A binder for this SnoaL-like domain-containing protein has to satisfy two kinds of chemistry at once. The site mixes aromatic and small aliphatic side chains, which favor nonpolar cover, with acidic loops and exposed backbone, which need polar partners when they give up water.

The target sequence is: MSIRDDLQGLWNIYVAAYRTGDAAGCAALFAEDAELHSPYAPPARGRAAIEALHRVWTQDGGGADKQLTIVKASGSGDLAWSLAVYSEGEAAGEGTSLTVFERQAGGNWLIRMCSLNSSDPHTGG

The starting binder is a nanobody (VHH): EVQLVESGGGLVQPGGSLRLSCAASGFTFSKFDMSWVRQAPGKGLEWIGTIGPRGTTYYNPSLKSLVTISRDNSKNTLYLQMNSLRAEDTATYYCAAGGKGYWSNAIRFLKYWGQGTTVTVSS

Computed backbone of the complex, before any changes:
Amino acid sequence: MSIRDDLQGLWNIYVAAYRTGDAAGCAALFAEDAELHSPYAPPARGRAAIEALHRVWTQDGGGADKQLTIVKASGSGDLAWSLAVYSEGEAAGEGTSLTVFERQAGGNWLIRMCSLNSSDPHTGG
Amino acid sequence: EVQLVESGGGLVQPGGSLRLSCAASGFTFSKFDMSWVRQAPGKGLEWIGTIGPRGTTYYNPSLKSLVTISRDNSKNTLYLQMNSLRAEDTATYYCAAGGKGYWSNAIRFLKYWGQGTTVTVSS
């Protein structure tokens, strides 16, 4: 299996958790010291802050239509990255994510740094 | 075609109460977060609060004691109840739909906007 397929597998687990409002499940795919930077909120630093942000994003049934598909990915040794497109249906935003992953001692990948751009017309750049 | 139409604005005395309505059409109202935003004369936009599809609310902390947001999904209508109004609550009040941000970022990604209704608090 390619690095792209491995990382898409991780994102599929993330999307399933996101769609069901499982904020802890989303955050569990991030390293303890990971960061999520987005135009939607102040930076979330650390797994606990990332979980709190996902509680907000998925509350009240939000994110039920979440999708995320890798466009490009590559890796070397214990580091990898993906460029993906995301969407959340008609009600929410869409854009791209650039994510750096670290391979853990057990061989699994976790997200170390995630950066989102929005392609919504109201983002202001 | 999406439309959000605010109503219920007007002149009210200090200490008074006012209920604003926002009629929505052209999208699946019951799936959208809905927000109220205001703009005082000569000032920037101020987020008031947001209500989710199933009624969960969160508010700008500085306004929380003064406002209540509700929605009726069977009527595609969003409401803002304002109490104990003060002169500084004079503003144009906008209904807005969608978005993913909260607090200072809540306004940036609101997808659909109404034209606003003006509230003037004056004796």
């Amino acid at each position: 299996m390619s690095i792209r397929d491995d990382l898409q597998g991780l994102w599929n687990i993330y999307v399933a958790a996101y769609r069901t409002g499982d904020a802890a499940g989303c955050a569990a795919l991030f390293a303890e010291d990971a960061e999520l930077h987005s135009p939607y909120a102040p930076p979330a630093r650390g797994r606990a802050a990332i979980e709190a942000l996902h509680r907000v994003w998925t509350q009240d049934g939000g994110g039920a239509d979440k999708q995320l598909t890798i466009v490009k990915a590559s890796g070397s040794g214990d580091l990898a990255w993906s460029l993906a497109v995301y969407s959340e249906g008609e009600a929410a935003g869409e854009g791209t994510s650039l994510t750096v992953f670290e391979r853990q001692a057990g061989g699994n990948w976790l997200i170390r740094m995630c950066s989102l751009n929005s392609s919504d017309p109201h983002t202001g750049g | 075609e999406v439309q959000l139409v605010e109503s219920g604005g007007g002149l009210v005395q200090p200490g008074g109460s006012l209920r604003l309505s926002c009629a929505a059409s052209g999208f699946t109202f019951s799936k959208f977060d809905m927000s109220w935003v205001r703009q005082a004369p000569g000032k920037g936009l101020e987020w008031i609060g947001t209500i989710g599809p199933r009624g969960t609310t969160y508010y700008n902390p500085s306004l929380k004691s003064l406002v209540t947001i509700s929605r009726d999904n069977s009527k595609n209508t969003l409401y803002l109840q304002m109490n104990s109004l003060r002169a500084e609550d004079t503003a144009t009040y906008y209904c807005a739909a969608g978005g993913k941000g909260y607090w200072s970022n809540a306004i940036r990604f609101l997808k659909y906007w109404g034209q606003g209704t003006t509230v003037t608090v004056s004796s």

All structures and binding effects described here come from computation, and none has been measured. Residues are numbered sequentially along each chain, with no antibody numbering scheme. Each round edits the parent, meaning the best design so far.

Round 1 makes N105G in CDR3, and predicted affinity is essentially unchanged. Asn105 hydrogen-bonds to the backbone of target Pro39 and rests against target Tyr40, whereas glycine only grazes Pro39. New contacts may compensate: binder Gly99 forms a backbone hydrogen bond with target Ala91, and binder Trp103 engages target Tyr40 and Ala41. The parent keeps Asn105.

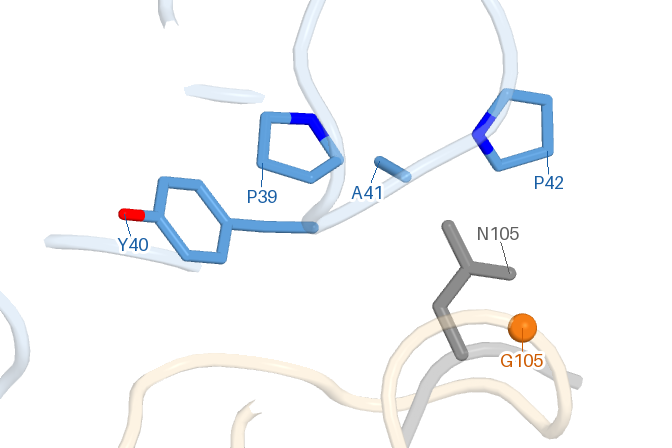
N105G is shown with the old residue in gray, the new one in orange, and target Pro39, Tyr40, Ala41 and Pro42 in blue. Dashes in these pictures mark polar contacts in a single prediction; a bond that most other predictions lack is treated as absent in the text.

Round 2 combines G55D/G98Y/G99H across CDR2 and CDR3, and predicted affinity decreases. In the parent, the Gly55 backbone hydrogen-bonds to target Asp60, while Gly98 and Gly99 make no consistent contact. The variant cannot be placed reliably on the target. An aspartate may repel Asp60, or bulky rings may distort CDR3, but these possibilities cannot be separated. All three glycines stay.

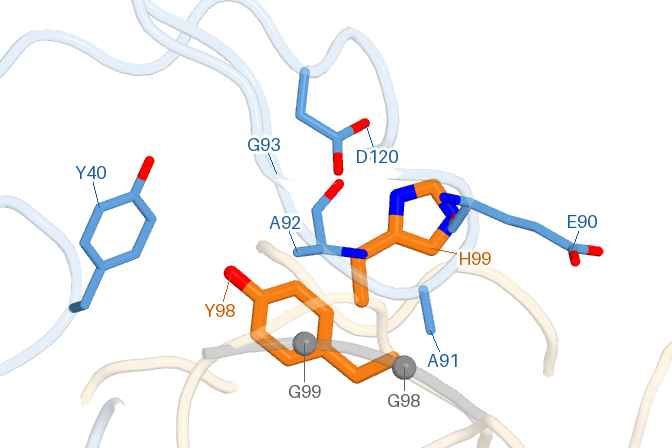
G98Y and G99H are shown with target Tyr40, Glu90, Ala91 and Asp120.

Round 3 tries Y102W in CDR3, and the modelled interface is about as good as before. Either ring lies against target Val56. The bond from binder Gly99 to target Ala91 appears again, while binder Pro53 loses contact with target Asp60. A larger aromatic surface seems to offer nothing extra here, and the edit is not kept.

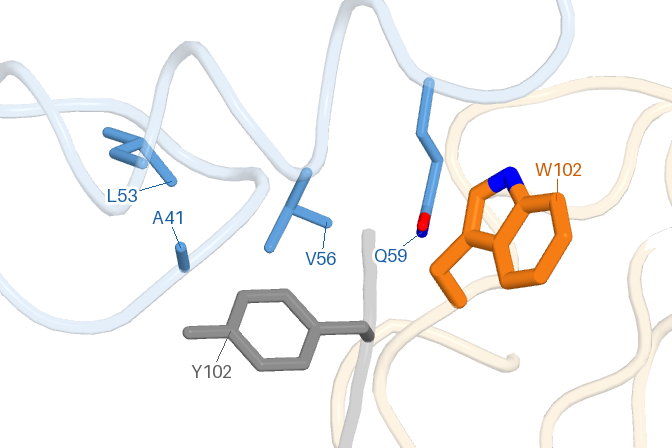
Y102W is shown beside target Ala41, Leu53, Val56 and Gln59.

Round 4 introduces R108Y in CDR3, with no appreciable change in predicted affinity. Arg108 only brushes target Pro39 and the target's C-terminal tail. Tyr108 makes a backbone-to-backbone hydrogen bond with Thr123 in that tail, an interaction that does not use the ring. Binder Gly99 and Trp103 also pick up target Ala91 and Ala41, respectively. The parent stands.

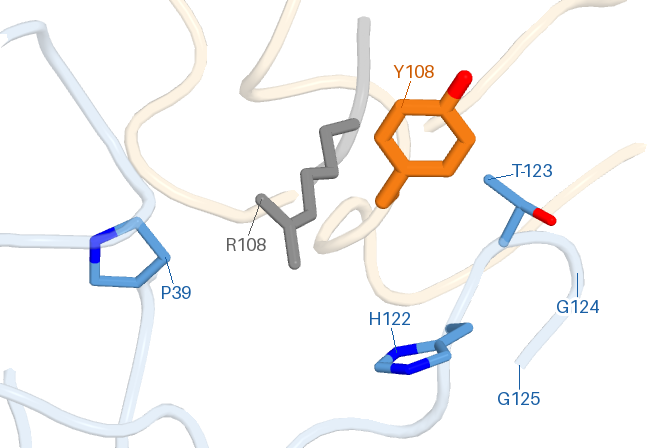
R108Y is shown near target Pro39 and the stretch from His122 to Gly125.

Round 5 makes K100I in CDR3, and predicted affinity decreases sharply. Lys100 uses its whole side chain on the target, lying against Tyr40 and Trp57, hydrogen-bonding to Tyr18 and forming a salt bridge with Glu88. Isoleucine avoids the nearby like charge of target Lys66, but it can make neither polar interaction, and no dependable binding geometry emerges. Those interactions apparently outweigh the repulsion, and lysine stays.

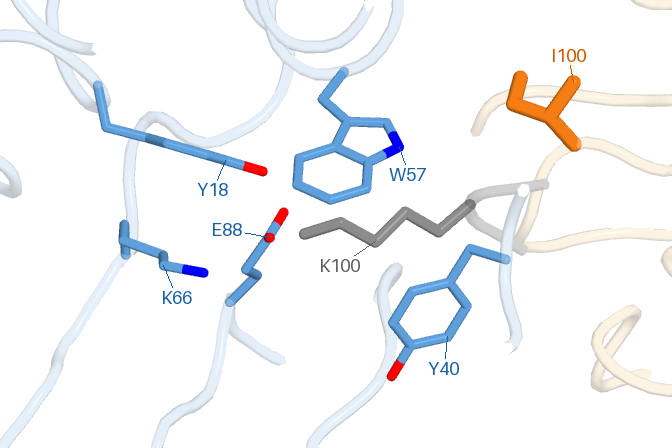
K100I is overlaid on the parent's pose among target Tyr18, Tyr40, Trp57, Lys66 and Glu88.

Round 6 tests K100V, which is expected to be a much weaker binder. Valine is short, branched and uncharged, with nothing to offer target Tyr18 or Glu88 in place of lysine's amine. Again the model finds no convincing complex, and the edit is dropped. Despite the aromatic neighbors, a small hydrophobic side chain appears insufficient.

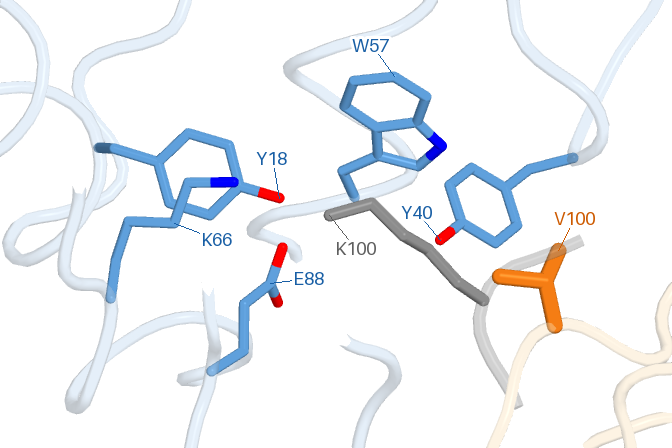
K100V is overlaid on the parent's pose with target Tyr18, Tyr40, Trp57, Lys66 and Glu88.

Round 7 groups K100I/F109Y/K111H in CDR3, and the modelled interface deteriorates severely. Besides the Lys100 interactions, the parent has Phe109 against target Pro39, Tyr40 and Ser118, and Lys111 bonded to the backbone of target Glu90. The variant has no reliable placement and is discarded. Since K100I alone causes a large loss, the result says little about the other two edits.

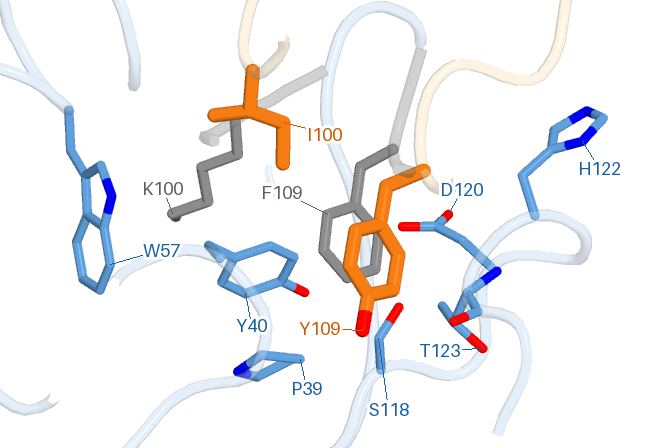
K100I and F109Y are overlaid on the parent's pose near target Pro39, Tyr40, Trp57 and Ser118.

Round 8 makes P53R in CDR2, and predicted affinity increases. Arginine sits against target Asp60, as proline does, and binder Thr56 adds a backbone hydrogen bond to that aspartate. Binder Gly99 and Trp103 gain contacts with target Ala91 and Ala41, though they do so in neutral rounds too. No salt bridge from Arg53 appears, so the gain may reflect a freer loop backbone or general attraction to an acidic surface. This design becomes the parent.

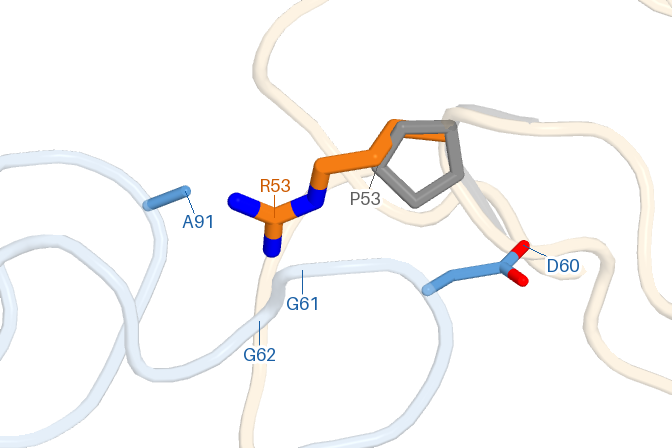
P53R is shown with target Asp60, Gly61, Gly62 and Ala91.

Round 9 applies R53P/W103Y/N105D, and predicted affinity decreases steeply. The set undoes the previous edit, shrinks a CDR3 ring that covers target Ala41, Pro42, Leu53 and Val56, and puts a negative charge where Asn105 bonds to the backbone of target Pro39. Any of these could hurt, and with no trustworthy complex the loss cannot be apportioned. None is carried forward.

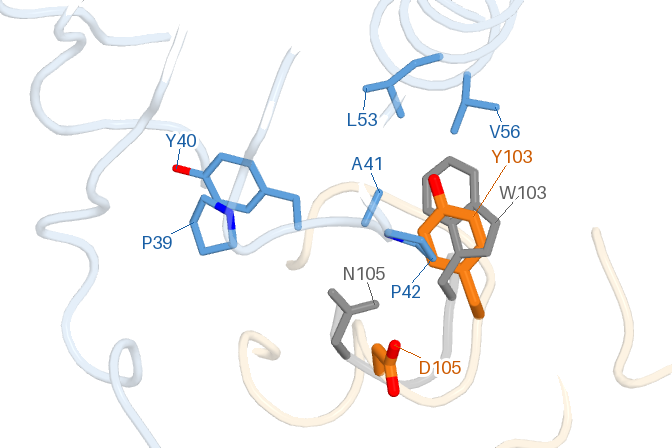
W103Y and N105D are shown with target Pro39 through Pro42, Leu53 and Val56.

Round 10 tries K100R, and the result is expected to be a weaker binder. Arginine preserves the packing on target Tyr40 and Trp57 and the salt bridge with Glu88, but loses the hydrogen bond to Tyr18. Binder Lys111 also leaves target Ala91, and binder Tyr112 loses a hydrogen bond to target Glu90. Positive charge seems to meet only part of the requirement, with lysine's compact tip fitting better than a broad guanidinium group. The parent retains Lys100.

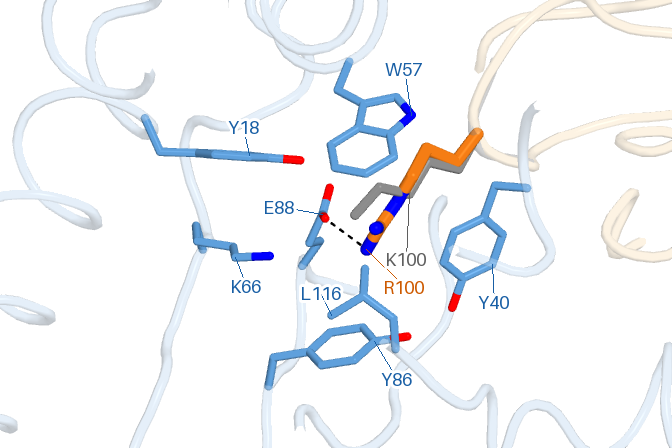
K100R is shown among target Tyr18, Tyr40, Trp57, Lys66 and Glu88.

In round 11 the edits are G55H/K100S/R108Q, and the modelled interface deteriorates greatly. The parent's Gly55 bonds to target Asp60 and its Arg108 skims target Thr123, but the variant's contacts cannot be assigned with confidence. Serine lacks both the reach and the charge of Lys100, which makes it the likeliest cause, although it is not tested alone. The set is rejected.

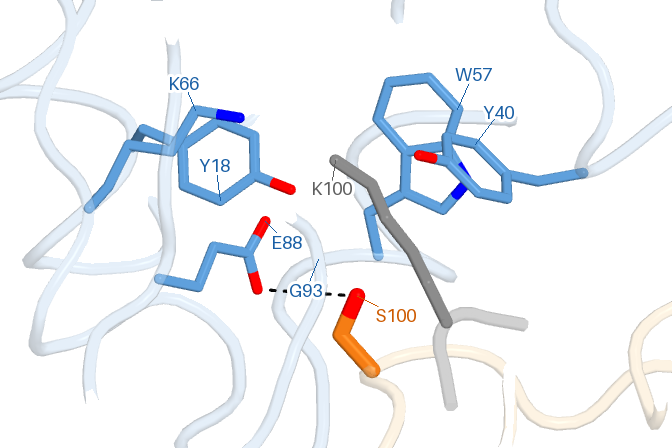
K100S is shown with target Tyr18, Tyr40, Trp57, Lys66, Glu88 and Gly93.

Round 12 makes R54K in CDR2, and predicted affinity holds roughly level. Both residues lie against target Asp60 and hydrogen-bond to it through the backbone, so either long, basic side chain seems to serve. Binder Lys111 and Tyr112 lose contacts with target Glu90 at no evident cost. The parent is unchanged.

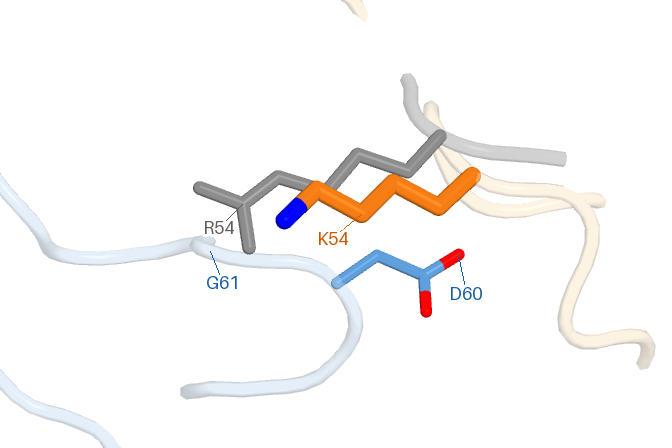
R54K is shown beside target Asp60 and Gly61.

Round 13 tests R54N, and predicted affinity decreases. Asparagine makes its own hydrogen bond to target Asp60, but the backbone bonds from binder positions 54, 55 and 56 to that residue disappear, as does the bond from the Thr56 side chain. The new bond apparently comes at the expense of a loop arrangement that cradles the carboxylate. Arg54 stays.

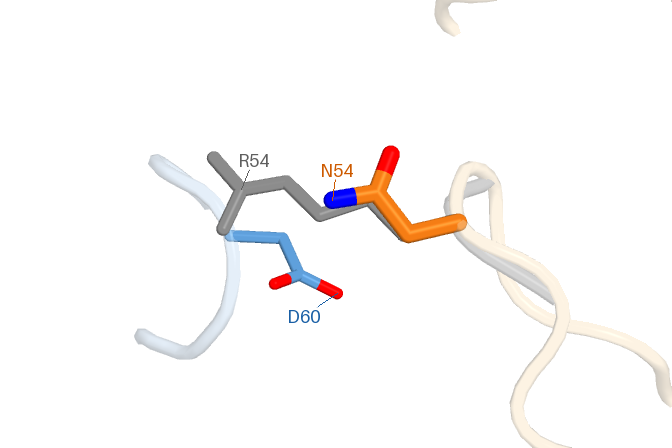
R54N is shown at target Asp60, with the parent laid onto the variant's pose.

Round 14 introduces G52K in CDR2, and the modelled interface improves. Gly52 scarcely reaches target Asp60, whereas lysine extends along target Gln59 and Asp60 and hydrogen-bonds to the backbone of Val56. It plausibly fills unused space while bringing a charged donor to an acidic region. Binder Arg53 now meets target Gly62, and binder Tyr102 and Asn105 gain contacts with target Tyr40, although packing on target Leu53 by Trp103 and on target Glu90 by Lys111 is lost. The new parent carries G52K/P53R.

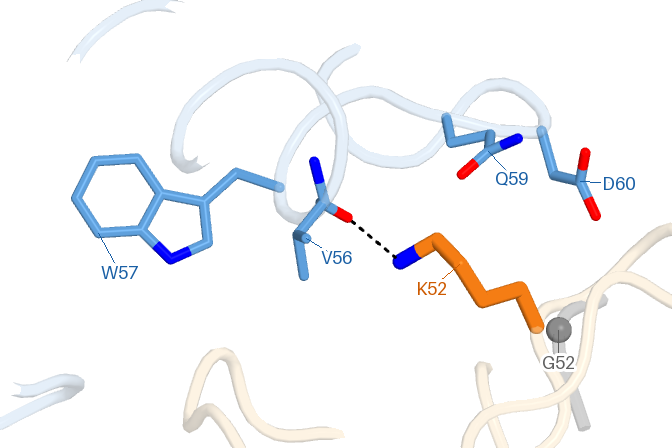
G52K is shown with target Val56, Trp57, Gln59 and Asp60.

Round 15 combines D33R/N105W/L110Y across CDR1 and CDR3, and the variant is expected to be a far weaker binder. Trp105 trades the hydrogen bond to target Pro39 for packing along Pro39 through Pro42. Position 33 has no steady contact before or after, and position 110 loses a faint one with target Thr123. Binder Arg54 gains a salt bridge with target Asp60, while Arg53 leaves target Gly62. These contacts do not explain so large a loss, and the parent stands.

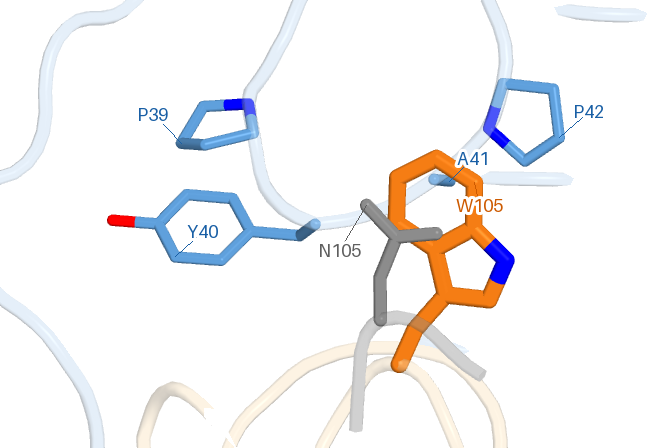
N105W is shown against target Pro39, Tyr40, Ala41 and Pro42.

Round 16 applies R54N with Lys52 now present, and predicted affinity decreases sharply. Asparagine again replaces a backbone hydrogen bond to target Asp60 with a side-chain one. Binder Lys52 loses its hold on target Val56 and Asp60, and Arg53 comes off target Gly62. Added contacts from binder Trp103 and Asn105 do not make up the difference. Position 54 seems to help set the placement of its neighbors, and the edit is dropped.

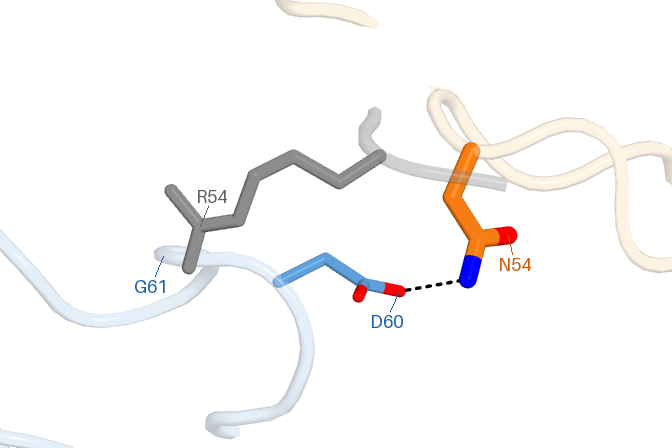
R54N is shown next to target Asp60 and Gly61.

Round 17 combines R54K/Y102V/N105W across CDR2 and CDR3, and predicted affinity increases greatly. Lys54 preserves arginine's contacts with target Asp60. Val102 keeps the backbone bond with target Tyr40 and the packing on Ala41 and Val56, and also reaches Leu53. Trp105 gives up the bond to target Pro39 and covers Tyr40, Ala41 and Pro42, while binder Arg108 takes over bonding to the Pro39 backbone. Binder Phe109 adds target Asp120, and binder Tyr58 loses a hydrogen bond to target Gln59.

A compact valine and a broad indole may fit this nonpolar patch well together. No single edit can take the credit, however: R54K alone is neutral on an earlier parent, and N105W also belongs to the unfavorable set in round 15. All three pass into the new parent.

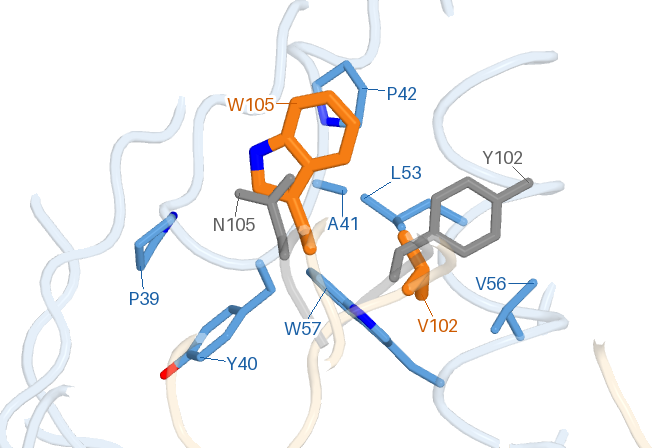
Y102V and N105W are shown with target Pro39 through Pro42, Leu53, Val56 and Trp57.

Round 18 makes Y58T in CDR2, and the modelled interface deteriorates markedly. Tyr58 leans on target Val56, whereas threonine makes no lasting contact. Binder Lys52 also loses its bond to Val56, and Arg53 and Lys54 lose contacts with target Asp60, despite gains for binder Trp105 and Ala106 at target Ala41 and Tyr40. The ring may brace the whole of CDR2 against the target, and it is retained.

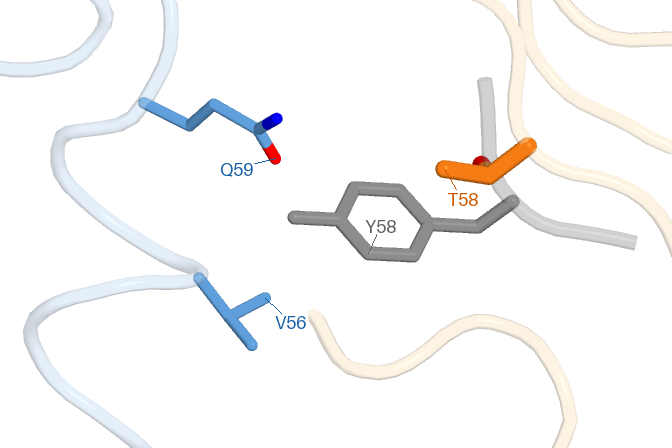
Y58T is shown near target Val56 and Gln59.

The best design overall is the one from round 17. It carries G52K/P53R/R54K/Y102V/N105W, has a confidently modelled interface, and is expected to be a much stronger binder than the starting nanobody.

Its sequence is: EVQLVESGGGLVQPGGSLRLSCAASGFTFSKFDMSWVRQAPGKGLEWIGTIKRKGTTYYNPSLKSLVTISRDNSKNTLYLQMNSLRAEDTATYYCAAGGKGVWSWAIRFLKYWGQGTTVTVSS

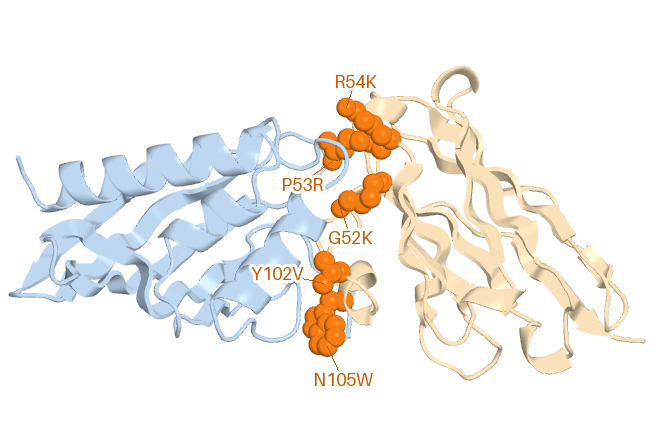
The final complex is shown with the target in pale blue, the binder in pale orange, and the side chains that differ from the start as orange spheres.

Above all, the predictions favor lysine at binder position 100, where it lies along target Tyr40 and Trp57 and satisfies Tyr18 and Glu88. Arginine is a poorer substitute, and short, uncharged side chains are much poorer. Around target Asp60 they favor a basic CDR2 that offers backbone hydrogen bonds, with Lys52, Arg53, lysine or arginine at 54, and Gly55 and Thr56 left in place, supported by the Tyr58 ring on target Val56. Asparagine at 54 and threonine at 58 are best avoided, since each disturbs its neighbors' contacts in the models.

On the nonpolar patch formed by target Pro39 through Pro42, Leu53 and Val56, the favored design pairs binder Val102 with Trp105 and keeps Phe109 alongside, though the pair is supported only as part of a combined change. Larger or added rings at binder positions 102 and 108 bring no predicted gain, and a new contact is worth judging by what happens to the contacts around it.